Designing a minibinder for a Nocardia nitroreductase family protein

The target is a deazaflavin-dependent nitroreductase family protein from Nocardia.

Target sequence: MAQDPVRLRRRINKLNGLVKLLQKLGISFSEMHILTVPGRRTGELRTVPLSVLPIAGERYVFQAYGKSAWVANVRAASTVTLSRGRRSSVVRMVELPVAERRTLLRDHVAHGPARLDEWFVKTGLVAEATPAALAEAAERIAVFRIEPA

Starting binder: SERLKRRLLRELLEESRRLIAYFEGQGPERLFAAAEQEDEDTVARSAAAVASGDLSQPPSPKVQVFYYQAALFLRDDAERMLQ

The predicted pose of the binder on its target:
């Protein structure tokens, strides 16, 4: 049956509180951020929630599902703002060439701790959660590395 | 302490699982479609409200998609850390 939307709000609030407490105890998670970027056509600031994933000492942002207007906006921007709670920073999001995406998806996403492979299947970007299918999707999944501005 | 940390990780795992069940019970394909149609100013207001603990409005579809993904990631992180 349909779920109660009030219950959803309460669960999100509790989840956020637990994350904050654990981070105060020194635990690092795959981090949720708000991206702020100028709209490519209008210049008006756009915001989108997205995950920032640490892989092999670097921080990455992946296109999460097929129609992602923020990707076009990021491609047109020299810098963007990433914020988490009250903290924000101006960064560059540097798009990876397809060959580098392919390696990352095949070797680190397929075997990574955050079920990003499962997510790509749920959103239809990848046919199945295998290294070969993730590598095949490299041209469709934009990937950006976060670098200092 | 290590004992408090593990207790909070178990609570996080439980809450992540409940949130996953919520989204999967709603039919996430409809949510993804709604998120693709959503006005970005509404998203910004919804994200800010959720961050501040404001429960007066339902979260926008894009904020919901984000939390569905977040719950999957947090579940996996918590399971790994509790091993």
């Amino acid at each position: 049956m349909a779920q109660d939307p009030v219950r959803l709000r309460r669960r999100i609030n509790k989840l956020n509180g637990l994350v904050k407490l654990l981070q105060k105890l020194g635990i690092s998670f795959s981090e949720m951020h708000i991206l702020t970027v100028p709209g490519r056509r209008t210049g008006e600031l756009r915001t989108v929630p997205l995950s920032v994933l640490p892989i092999a000492g670097e921080r990455y942002v992946f296109q999460a599902y097929g129609k992602s207007a923020w990707v076009a906006n990021v491609r047109a921007a020299s810098t963007v703002t990433l914020s988490r709670g009250r903290r924000s920073s101006v960064v560059r999001m540097v798009e990876l060439p397809v060959a580098e995406r392919r390696t990352l998806l095949r070797d680190h996403v397929a075997h990574g701790p955050a079920r990003l492979d499962e997510w790509f299947v749920k959103t239809g970007l990848v046919a199945e959660a295998t290294p070969a299918a993730l590598a095949e999707a490299a041209e469709r999944i934009a990937v950006f590395r976060i670098e200092p501005a | 302490s290590e004992r408090l940390k593990r207790r909070l990780l178990r609570e996080l795992l439980e809450e992540s699982r409940r949130l996953i069940a919520y989204f999967e019970g709603q039919g996430p394909e409809r949510l993804f479609a709604a998120a693709e149609q959503e006005d970005e100013d509404t998203v910004a207001r919804s994200a800010a409200a959720v961050a501040s603990g404001d429960l007066s409005q339902p979260p926008s579809p894009k904020v919901q998609v984000f939390y569905y993904q977040a719950a999957l990631f947090l579940r996996d992180d918590a399971e790994r850390m509790l091993q």

All structures and binding effects here are computed and would need confirming by experiment.

How do K5R, V43L and R75W together change the starting binder's hold on the target?

Prediction: They leave binding about as it is. Binder Arg5 keeps the lysine's contact with target Ile27 but loses Leu25, and position 43 still makes no steady contact. Trp75 replaces a like-charge pairing with packing against target Arg115. The start remains the running best.

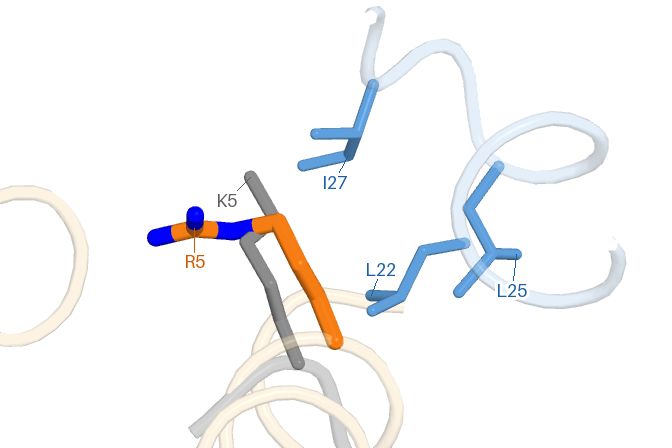
K5R near target Leu22, Leu25 and Ile27, with the old side chain gray, the new one orange and target residues blue. Throughout, dashed lines are the polar contacts of just the one model drawn; the text goes by what most predictions agree on, which may be fewer bonds.

Does binding get worse or better with E36D?

Prediction: Most likely neither. In the binder's second helix, Glu36 lies against target Tyr65 and Lys67. The shorter aspartate reaches only Tyr65, and is not kept.

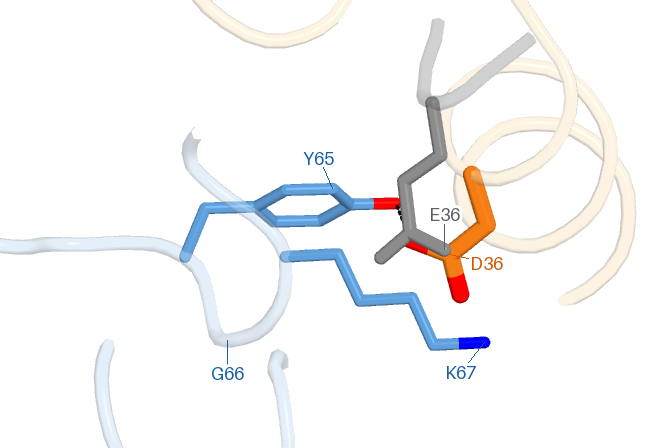
E36D near target Tyr65, Gly66 and Lys67.

Suppose L12V, R18W and A47L are introduced. What happens to binding?

Prediction: Probably little change. In the first helix, Val12 keeps target Leu18 but gives up Leu15, Leu22 and Phe29, while Trp18 spreads over target Arg7, Leu8 and Arg11. Leu47 only grazes the target. Gains may offset losses, and the running best stands.

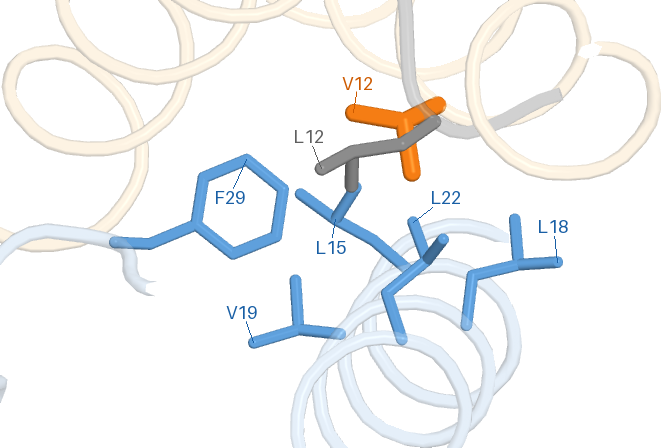
L12V among target Leu15, Leu18, Val19, Leu22 and Phe29.

What does R18E alone do to binding?

Prediction: It leaves binding much the same. Binder Arg18 sits near the positive target residues Arg11 and Lys14, and glutamate instead forms a salt bridge with Arg11. The contacts do not explain why this better charge match brings no clear gain. The design is set aside.

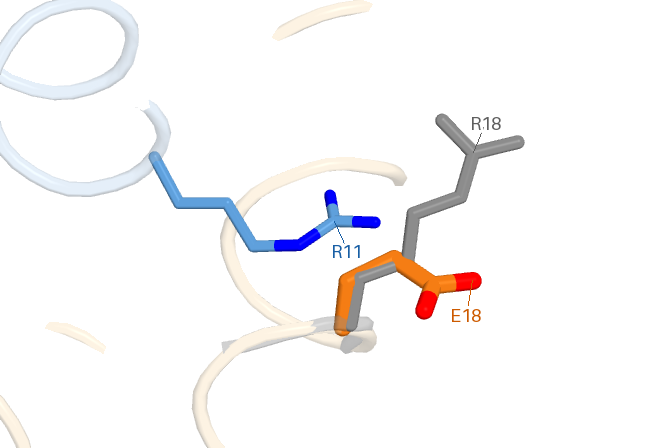
R18E beside target Arg11.

Is binding worse or better with P59L, Q64R and F73I?

Prediction: Neither, most likely. Target Asp4 gains a backbone hydrogen bond from binder Leu59 and a salt bridge from Arg64. Ile73, however, keeps target Ala114 while losing Ser51 and Leu53. The effects may cancel, and the running best is unchanged.

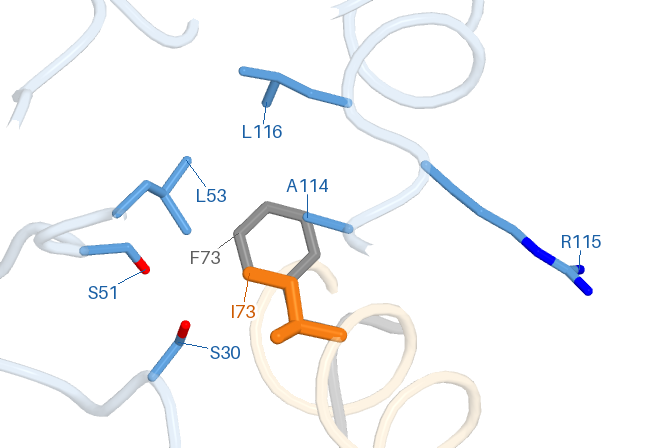
F73I near target Ser51, Leu53 and Ala114.

Suppose R18E, A47V and P59L are combined. How does binding respond?

Prediction: It likely improves, and this design becomes the running best. Glu18 again pairs with target Arg11. In the third helix, Val47 meets target Ile34, where alanine had no steady contact. Leu59, in a loop, rests on target Leu8 and Arg9 as proline did. Charge matching and nonpolar packing may add up, but no single mutation can be credited.

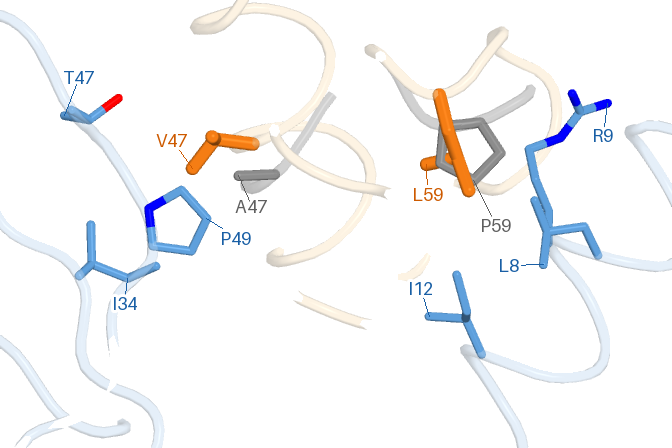
P59L and A47V with target Leu8, Arg9, Ile34 and Pro49.

How do Q26V, F66N and D76E affect the new running best?

Prediction: They erode binding and are dropped. In the fourth helix, Asn66 keeps phenylalanine's target partners Met32, Pro49 and Leu50 and adds a hydrogen bond to Ser51. Glu76 extends from target Arg115 to Pro113 and Ala114, and position 26 stays marginal. Binder Asp41 loses its salt bridge to target Arg46. A polar amide may suit the greasy patch less than a ring does, though this design cannot isolate the cause.

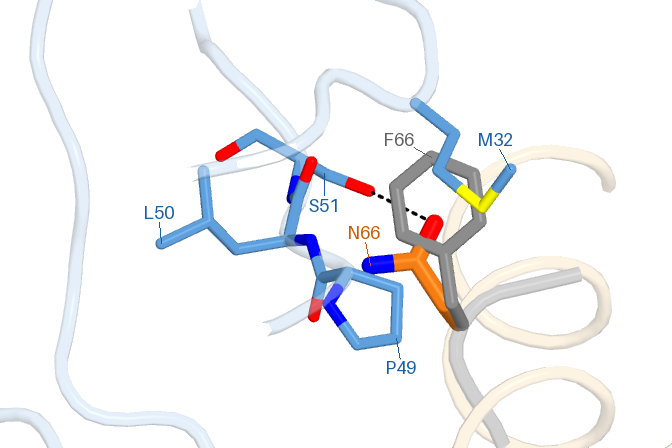
F66N with target Met32, Pro49, Leu50 and Ser51.

Does K62Q make binding worse or better?

Prediction: Better, most likely. Lys62, in the fourth helix, hardly reaches target Tyr65, whereas glutamine lies against it and forms a hydrogen bond. Binder Val43 also gains contact with target Val48. A neutral amide seems the better partner for this tyrosine, and K62Q joins the running best.

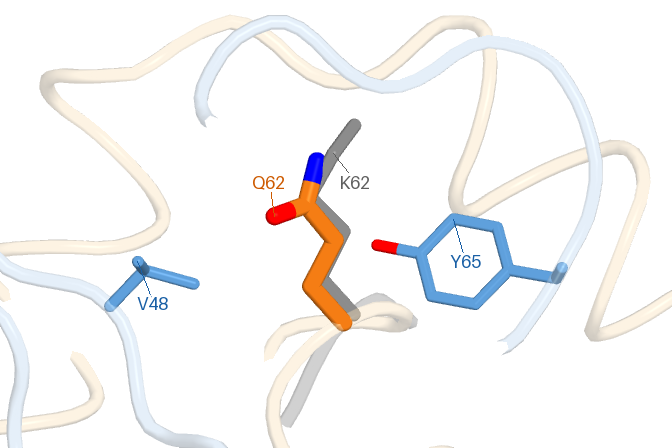
K62Q near target Val48 and Tyr65.

Suppose E36D is made in this background. What happens?

Prediction: Binding probably weakens, so Glu36 stays. It now touches target Tyr65, Gly66 and Lys67 and hydrogen-bonds to the Gly66 backbone. Aspartate loses Gly66 and bonds to the Lys67 backbone instead, while binder Glu40 loses target Ala69. The starting binder lacks the Gly66 and Ala69 contacts, which may be why it tolerates the same mutation.

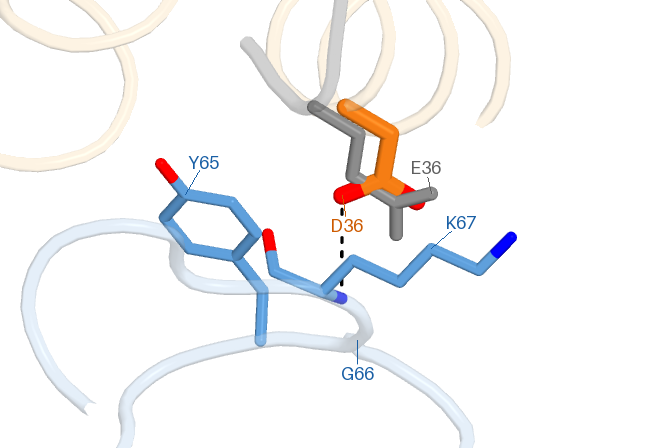
E36D beside target Tyr65, Gly66 and Lys67.

What do E11Q, E40D and Q69S do to binding?

Prediction: They erode it, and none is kept. Asp40 preserves the salt bridge with target Arg46 but loses Ala69 and a hydrogen bond to Asn73. Gln11 and Ser69 still touch target Leu18 and Trp119, respectively. Elsewhere, binder Tyr67 loses target Leu15, and Phe73 loses target Leu53. Shorter reach at position 40 is a plausible cause, but the other mutations may contribute.

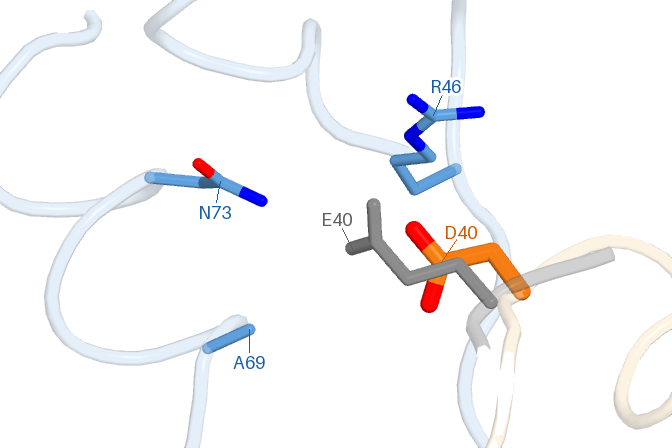
E40D with target Arg46, Ala69 and Asn73.

Is the L72M design worse or better at binding?

Prediction: Most likely neither. Leucine and methionine both sit against target Trp119 and Lys122, so either nonpolar side chain appears to serve. Leu72 stays.

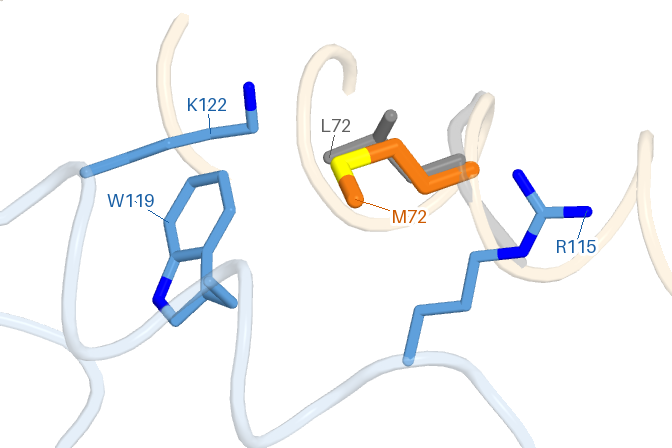
L72M near target Arg115, Trp119 and Lys122.

If S16M is introduced, what becomes of binding?

Prediction: Probably little changes. Methionine settles against target Leu15, which serine only brushes. Binder Leu12 loses that same partner, and Glu18 loses its salt bridge to target Arg11. The trade seems even, and Ser16 is retained.

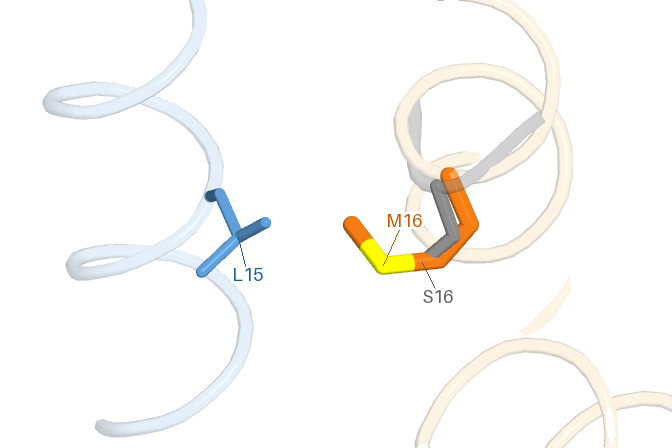
S16M beside target Leu15.

How does A51L bear on binding?

Prediction: It leaves binding about as it is. Neither side chain makes steady contact with the target from this spot in the third helix, so Ala51 stays.

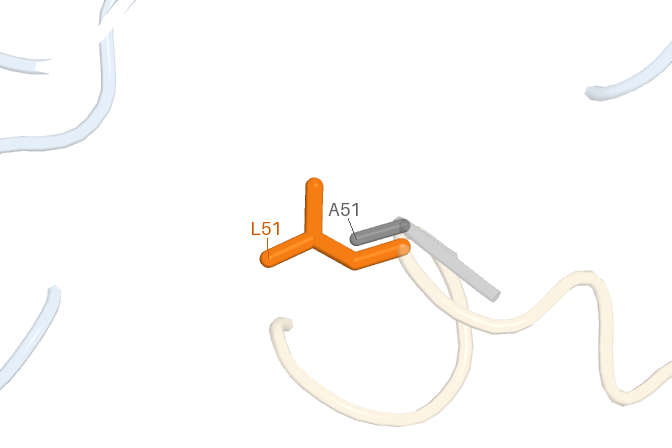
A51L, with no target residue close enough to draw.

Does binding get worse or better with Q26R, A51E and A78S?

Prediction: Probably neither. None of the original residues steadily touches the target. Arg26 now skims target Ala2 and Gln3, Glu51 skims target Ile34, and Ser78 stays clear. Binder Leu12 gains target Val19, while Glu18 loses its salt bridge. The running best holds.

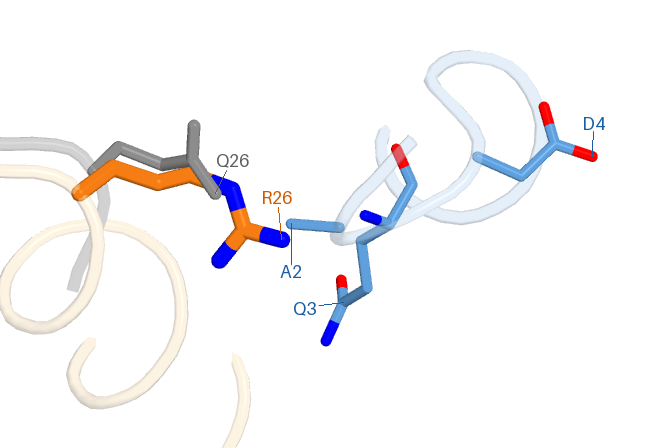
Q26R near target Ala2, Gln3 and Asp4.

Suppose F66L is introduced. What happens to binding?

Prediction: It probably weakens sharply, so Phe66 stays. Leucine keeps target Met32 and Pro49 but misses Leu50. Binder Ala35 and Val43 also lose target Tyr65 and Val48, respectively. Being nonpolar is apparently not enough. Taken with the asparagine design, this suggests that the site favors the size and flat shape of the ring.

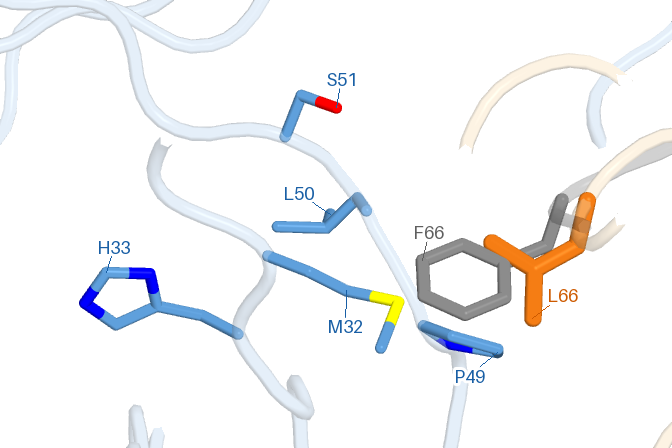
F66L with target Met32, Pro49 and Leu50.

What effect do K5F, L12I and E79D have?

Prediction: They leave binding roughly unchanged and are not adopted. Phe5 trades target Leu25, including a hydrogen bond to its backbone, for Leu22. Ile12 keeps leucine's partners and adds target Val19, and position 79 remains off the interface. The first helix seems to rearrange its packing without net benefit.

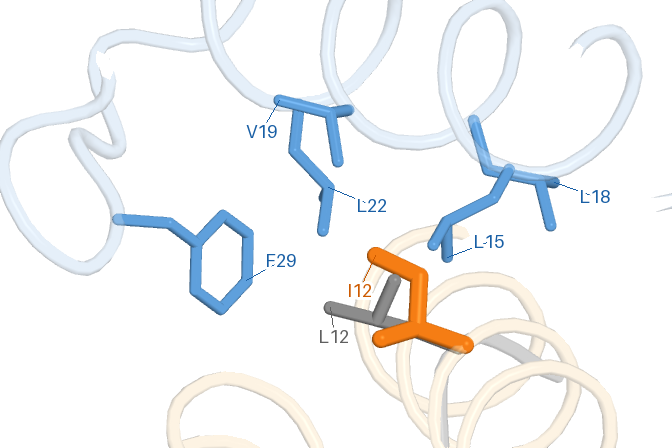
L12I among target Leu15, Leu18, Val19, Leu22 and Phe29.

The best design overall carries R18E, A47V, P59L and K62Q. It is predicted to bind far better than the start, with a confidently modelled interface.

Final binder: SERLKRRLLRELLEESRELIAYFEGQGPERLFAAAEQEDEDTVARSVAAVASGDLSQPLSPQVQVFYYQAALFLRDDAERMLQ

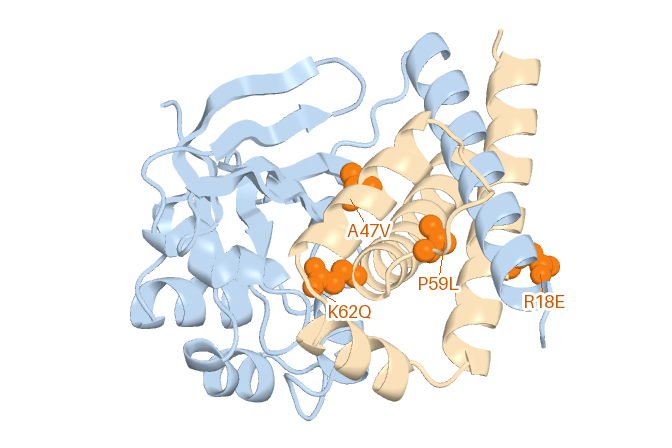
The final complex, with the target pale blue, the binder pale orange and side chains that differ from the start as orange spheres.

What does this target want from a binder? The predictions favor a broad nonpolar face, with the clearest evidence for phenylalanine at position 66, against target Met32, Pro49 and Leu50. In the model, binder Leu8, Leu9, Leu12, Leu19 and Leu74 cover the target's hydrophobic stretch from Ile12 to Phe29, while Phe32, Tyr68 and Leu72 surround target Trp119.

Around that face, the predictions favor glutamine at 62 for target Tyr65, and glutamate's full reach at 36 and possibly 40. They also favor, as a set, glutamate at 18 opposite target Arg11, valine at 47 and leucine at 59. They argue against replacing the ring at 66 or shortening the acid at 36, and show no clear benefit from the mutations tried at peripheral positions 26, 51, 78 and 79.